Interviewer: The target is the TnpV protein from Listeria: MTESNLKMSYREENGNLLPEIETSEEMMPIGKIGKLIQLKWEKEKSLQVMKWKLNGNYLQEVKRMEIQVQDKINQYYEKLVTKESLPTEMEPLARAKRLKSLRMQAEEIILNQL

The starting nanobody, numbered sequentially along its chain, is: EVQLVESGGGVVQPGGSLRLSCAASGFTVRNSFLYWYRQAAGIERELIAAIEGPDHIRYVDSVKGRFTISRDNSENTMYLQMNSLRAEDTGLYYCATILFSPSGDVAQYWGQGTLVTVSS

Here is the predicted structure of the unmutated complex.
């Protein structure tokens, strides 16, 4: 049972989500990136989406692609962090702000390639 | 409410091992900025290990090769595996996080600490 076993519950607090359960890939809820993938596929691959919906696999396929996109974002972020070469002695709060900015850059770049 | 709760501290002989846990609530550890600090008596709190986003990990030189920071997204918990412990590692160990609001405000949150004593 993919959805019921992988039903990932987030508890929202102050703009953050707290995951209750992390199980197999198919149990995780669709995030923001997954929503963007759905929009693109429903527009550009409507026949494939219909086939997946008829087979009961659509949500699972969206989640698989979301994970792949997240992996690409993570890899690009690591390249940006390496290139930035932030000093190890940098104050943690200032460092976190810069790294968050690099994460947002990586997301923008990868998501524009969808 | 954001909370961090450390556990796993105790008394251990030099050369021994301990695994510290930092259970988080009120936010997800996935992709978060997570830190371990330690504080020896009479010294300011020092950063020793960090996870800075998805998988970017760094350590101070004094713990490289001996300590391993990790997280378990399904348990919403961060860990610090401490091996080859030395007397100099004695201190109060804190976990911390830095969170960003949707408005861009930033805040740092701390646990209460767990005591590690390395003594012969």
């Amino acid at each position: 049972m993919t959805e019921s076993n992988l039903k990932m519950s987030y508890r929202e607090e102050n703009g953050n989500l707290l995951p209750e359960i992390e199980t197999s890939e198919e149990m995780m809820p669709i995030g923001k990136i997954g929503k963007l993938i759905q929009l693109k596929w429903e527009k550009e691959k409507s026949l494939q989406v219909m086939k997946w919906k008829l087979n009961g696999n659509y949500l699972q396929e969206v989640k698989r692609m979301e994970i792949q996109v997240q992996d690409k974002i993570n890899q690009y972020y690591e390249k940006l962090v390496t290139k930035e070469s932030l000093p190890t002695e940098m104050e943690p709060l200032a460092r976190a702000k810069r790294l968050k900015s690099l994460r947002m850059q990586a997301e923008e770049i990868i998501l524009n390639q969808l | 409410e954001v909370q961090l709760v450390e556990s796993g501290g105790g008394v251990v002989q030099p050369g021994g091992s301990l695994r510290l846990s930092c259970a988080a609530s009120g936010f997800t550890v996935r992709n978060s900025f997570l830190y371990w600090y330690r504080q020896a008596a009479g010294i300011e709190r020092e950063l020793i290990a960090a996870i800075e986003g998805p998988d970017h990990i760094r350590y101070v030189d004094s713990v490289k090769g001996r300590f391993t920071i990790s997280r378990d997204n399904s348990e919403n918990t961060m860990y610090l595996q401490m091996n080859s412990l030395r007397a100099e590692d004695t201190g109060l160990y804190y976990c911390a996080t830095i969170l960003f609001s949707p408005s861009g405000d930033v805040a740092q949150y701390w646990g209460q600490g767990t005591l590690v004593t390395v003594s012969s």

All structures and effects on binding here are computed, not measured.

The first step is Q108→R, in the binder's CDR3. What happens?

Designer: Predicted binding is about the same. Glutamine has no stable partner, while arginine forms a salt bridge with target E91 and lies against L93. Those contacts bring no clear gain, so the starting design remains the parent, the best so far on which each step builds.

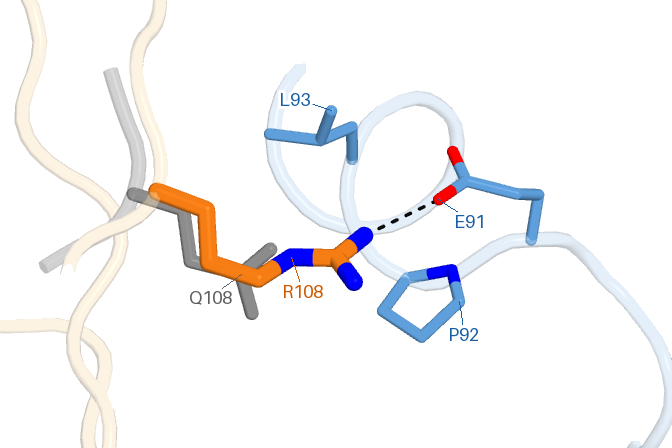
Q108→R near target E91, P92 and L93, with the old side chain gray, the new one orange and target residues blue. Throughout, dashed lines are the polar contacts of just the one model drawn; some don't hold up in repeat predictions, and the text doesn't count them.

Interviewer: What about R58→K/F100→P, in CDR2 and CDR3?

Designer: The pair is predicted to impair binding severely. In the parent, R58 rests against target R95, and F100 covers target A96, K97 and K100. The variant cannot be placed reliably. Proline removes the aromatic ring and constrains the backbone, a plausible cost, but either swap could be responsible.

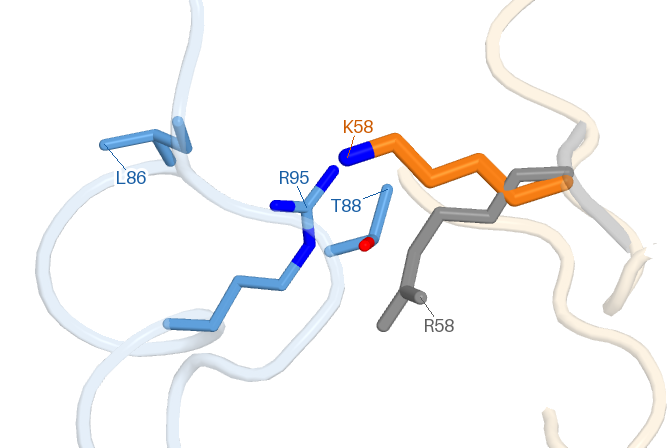
R58→K near target L86, T88 and R95, with the variant laid onto the parent's pose.

Interviewer: And R30→N, in CDR1?

Designer: It leaves predicted binding essentially unchanged. Neither side chain holds a lasting contact with the target, which probably explains why losing the charge matters little. The parent stays.

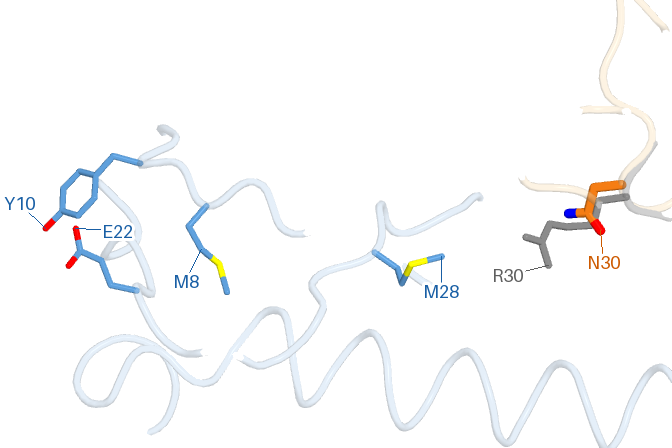
R30→N, shown with target M8, Y10, E22 and M28.

Interviewer: How does I98→V/V106→E, both in CDR3, fare?

Designer: No real change in binding is predicted, so neither is kept. The shorter V98 retains target L93 and A96 but loses P92. E106 only grazes target K97, where valine lay against both L93 and K97. The pose shifts and binder F33 reaches target K100, perhaps offsetting those losses.

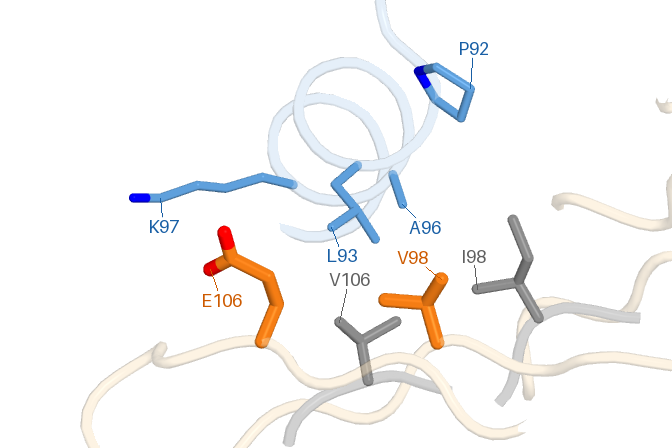
I98→V/V106→E beside target P92, L93, A96 and K97.

Interviewer: What about I98→H/V106→Q at the same positions?

Designer: That is predicted to impair binding, and it yields no dependable pose. Both swaps put polar groups where nonpolar side chains met the target helix around L93. Poorer hydrophobic packing is a reasonable inference, though their effects can't be separated.

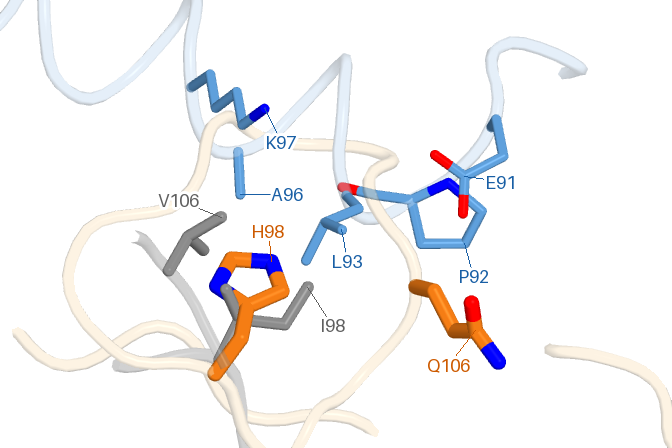
I98→H/V106→Q laid onto the parent's pose, near target P92, L93, A96 and K97.

Interviewer: What does R30→S/V106→A do?

Designer: It is predicted to improve binding, and this variant becomes the parent. S30, like the arginine before it, has no consistent target contact. A106 still meets target K97 but gives up L93. The contacts don't explain the gain or show which swap supplies it.

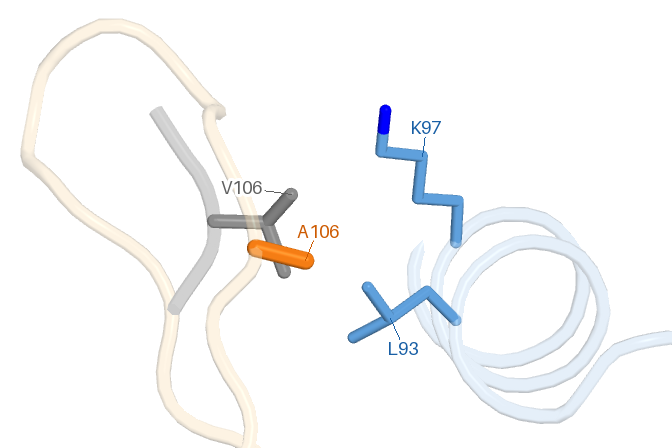
V106→A beside target L93 and K97.

Interviewer: On that parent, what about R58→I/F100→Y?

Designer: Binding is predicted to be greatly impaired. Isoleucine replaces the long, charged side chain beside target R95, and tyrosine adds a hydroxyl to the ring lying on target A96, K97 and K100. That hydroxyl may be hard to accommodate, but with two swaps and no trustworthy pose, the cause is uncertain.

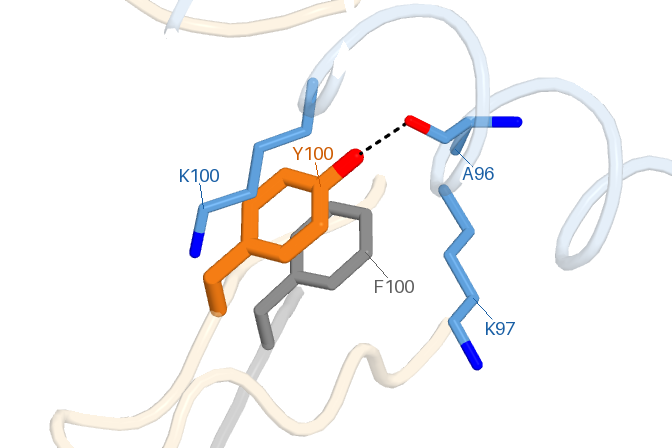
F100→Y with target A96, K97 and K100.

Interviewer: And I98→A/F100→E?

Designer: Together they are predicted to impair binding sharply. Isoleucine covered target P92, L93 and A96, whereas alanine only brushes A96 and K100. E100 keeps none of phenylalanine's stable contacts. Despite the target lysines nearby, this stretch seems to need nonpolar bulk more than an opposite charge.

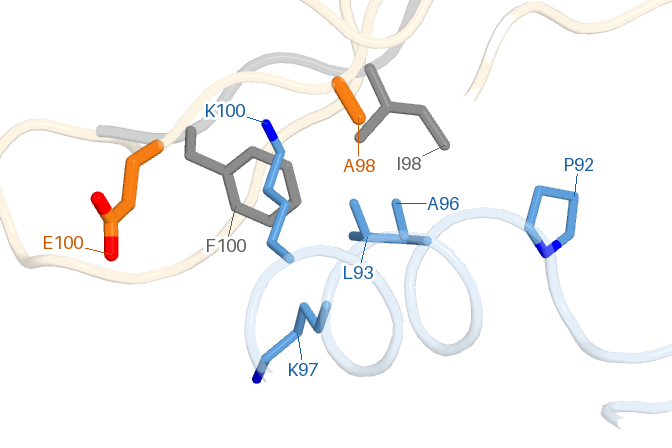
I98→A/F100→E with target P92, L93, A96, K97 and K100.

Interviewer: What comes of H56→N/I98→F?

Designer: Predicted binding holds level, and the parent stays. In CDR2, N56 keeps a backbone hydrogen bond with target E78 but loses histidine's other hydrogen bond to it and its packing against E78 and V81. F98 covers the same target residues as isoleucine, while binder E52 stops packing against target R95. The larger ring might compensate, but that isn't isolated.

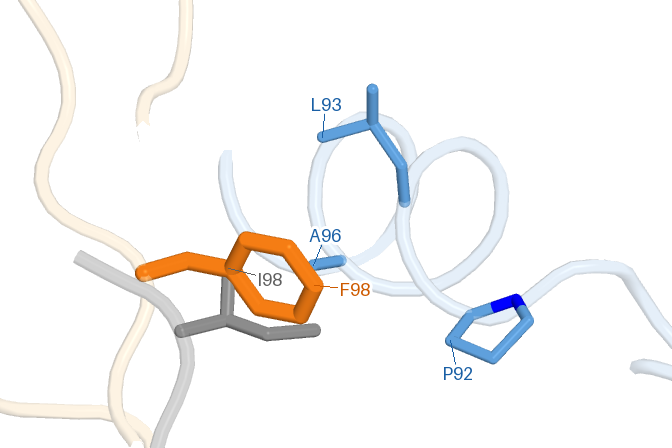
I98→F beside target P92, L93 and A96.

Interviewer: How about G53→L/Q108→R?

Designer: This pair is predicted to improve binding, and both swaps carry forward. In CDR2, glycine hardly reached target Y77. Leucine lies against Y77 and R103 and makes a backbone hydrogen bond to Y77. R108 trades glancing contacts for a salt bridge with target E91.

Elsewhere, binder R58 gains a hydrogen bond to the backbone of target T88, while binder E52, P54 and H56 lose contacts with target Y77, N74 and V81, respectively. Since Q108→R alone was neutral earlier, leucine filling empty space may matter more, but it is never tested alone.

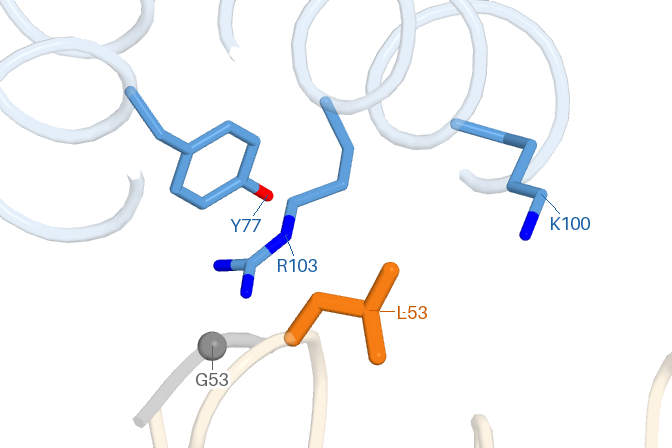
G53→L with target Y77, K100 and R103.

Interviewer: What does the neighboring swap P54→F do?

Designer: It makes little difference to predicted binding and isn't kept. Proline touches target Y77, while phenylalanine also reaches I73, N74 and R103, and binder L53 picks up target L99. However, the hydrogen bonds from L53 to target Y77 and from R58 to target T88 disappear, possibly cancelling the extra packing.

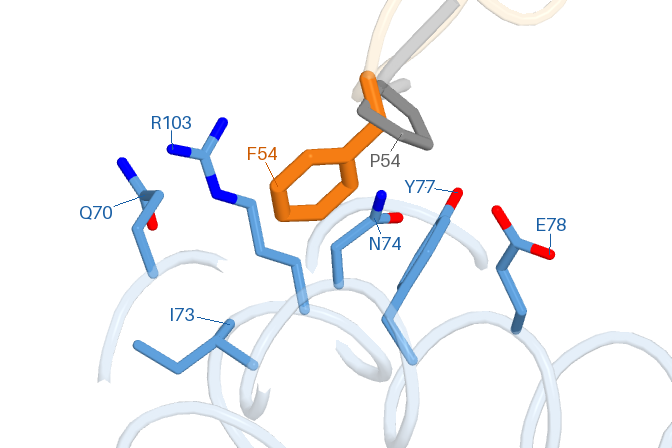
P54→F among target I73, N74, Y77 and R103.

Interviewer: And R58→Q/I98→M?

Designer: These swaps are predicted to impair binding. Arginine, despite the like charge, lay along target R95 and hydrogen-bonded to the T88 backbone; the shorter glutamine only skims both. Methionine keeps target L93 but exchanges A96 for P92. Either lost reach at 58 or altered fit at 98 could account for it.

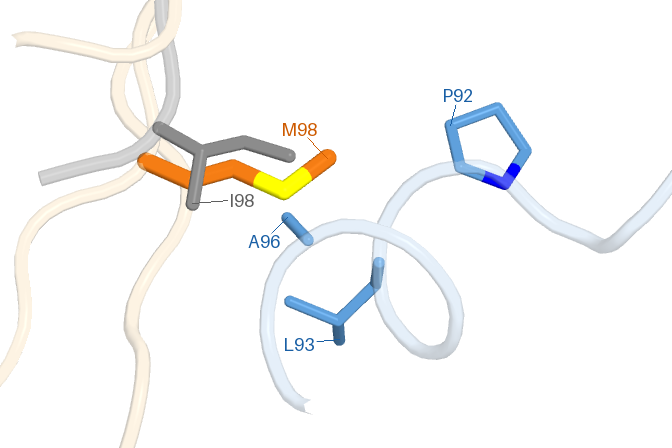
I98→M beside target P92, L93 and A96.

Interviewer: What happens with Y35→F/R108→W?

Designer: Binding is predicted to stay much the same, so the parent stands. Without its hydroxyl, CDR1 residue 35 nearly loses touch with target P92. Tryptophan settles against that proline but gives up the salt bridge to target E91. Binder L53 gains target K100, and R58 loses its bond to target T88. It looks like an even trade of polar contacts for packing.

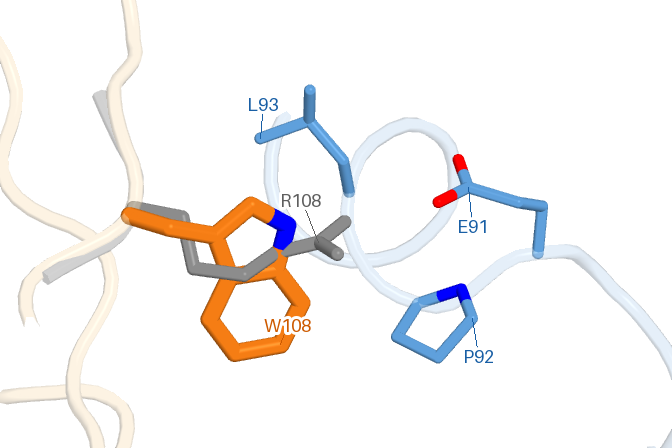
R108→W near target E91, P92 and L93.

Interviewer: What about L53→Y/F100→Y?

Designer: The prediction is heavily impaired binding, with no reliable placement. Tyrosine may be too bulky for leucine's spot against target Y77 and R103. F100→Y also appears in an earlier poor pair, suggesting its hydroxyl suits the surface around target A96 badly, though neither step isolates it.

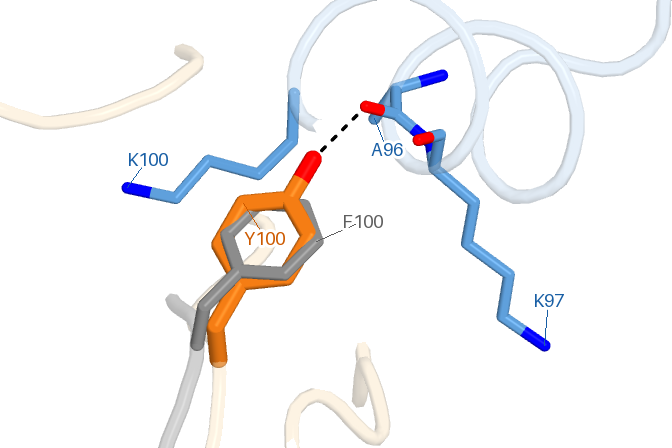
F100→Y beside target A96, K97 and K100.

Interviewer: How does I98→F/R108→F turn out?

Designer: It is predicted to impair binding substantially, and the pose is unresolved. I98 sat on target L93 and A96, and R108 paired with target E91, which phenylalanine cannot do. Each position accepted an aromatic residue in other pairs, so two rings together may crowd this patch.

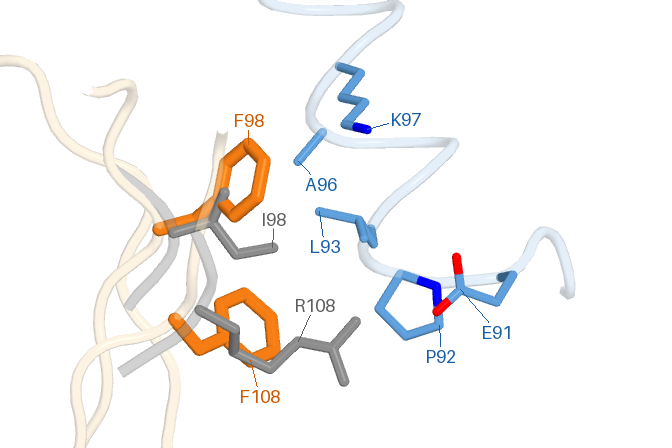
I98→F/R108→F with target E91, P92, L93, A96 and K97.

Interviewer: And F33→I/H56→G?

Designer: Predicted binding is strongly impaired. In the parent, CDR1's F33 lies on target A96 and L99, and H56 hydrogen-bonds to and rests against target E78. No convincing pose emerges, but shrinking one side chain and removing the other plausibly loosens the hold on two helices at once.

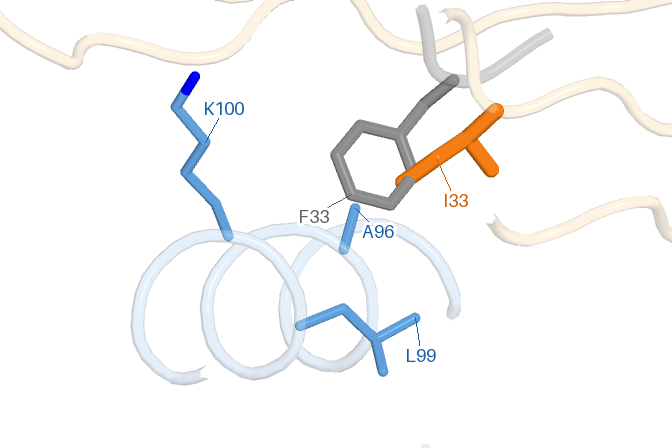
F33→I near target A96, L99 and K100.

Interviewer: What does P54→L do?

Designer: This swap is predicted to improve binding and gives the new parent. Leucine extends proline's contact with target Y77 to N74 and E78, and binder framework residue L47 now meets target P92. Binder L53 loses its backbone bond to Y77, and H56 its packing against E78. Since phenylalanine also added contacts here without a gain, shape seems to matter more than size.

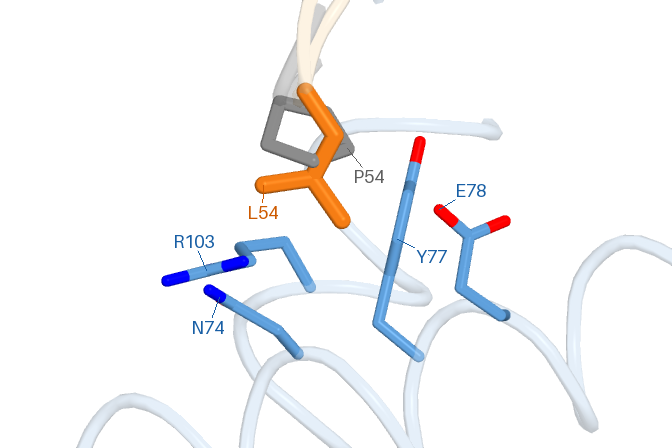
P54→L among target N74, Y77, E78 and R103.

Interviewer: What about E52→R/R58→A, both in CDR2?

Designer: They are predicted to impair binding by a wide margin. In the parent, both residues lie against target R95, and E52 forms a salt bridge with it. The variant sits differently, with R52 pairing with target E26 and A58 touching target L6. The charge reversal probably disfavors the original site, although losing R58 may contribute.

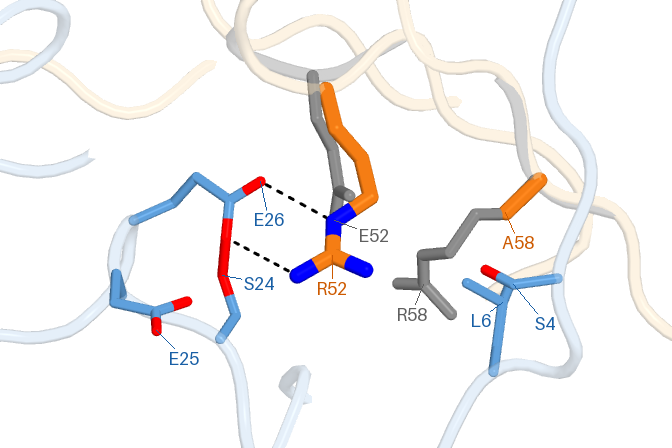
E52→R/R58→A near target S4, L6, S24, E25 and E26, with the parent laid onto the new pose.

Interviewer: Which design ranks highest overall?

Designer: The one carrying R30→S/G53→L/P54→L/V106→A/Q108→R. Its predicted binding is far better than the starting design's, with moderate confidence in the modelled interface. Its sequence is: EVQLVESGGGVVQPGGSLRLSCAASGFTVSNSFLYWYRQAAGIERELIAAIELLDHIRYVDSVKGRFTISRDNSENTMYLQMNSLRAEDTGLYYCATILFSPSGDAARYWGQGTLVTVSS

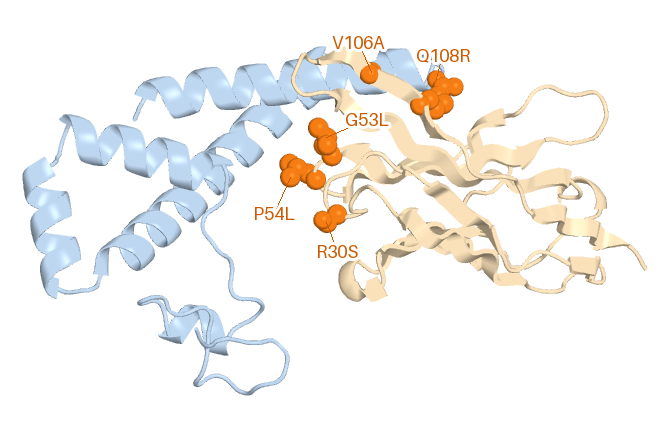
The whole final complex, with the target pale blue, the binder pale orange and side chains that differ from the start as orange spheres.

Interviewer: So what does this target want from a binder?

Designer: The predictions favor hydrophobic cover along the target helix from P92 to K100, supplied by binder F33, I98 and F100, with Y35 and L47 against P92. On the helix bearing target Y77, they favor leucines at binder 53 and 54, with H56 hydrogen-bonding to target E78.

Among the binder's charged residues, they favor keeping acidic E52 and the long R58 beside target R95. R108 pairs with target E91, though that bridge appears replaceable. A small alanine suffices at binder 106, and position 30 makes no lasting contact.

They argue against proline or polar groups at 100, alanine or histidine at 98, phenylalanines at both 98 and 108, tyrosine at 53, a positive charge at 52, shortening R58, and trimming 33 and 56 together. All those warnings come from paired swaps, so they apply most firmly to the combinations tried.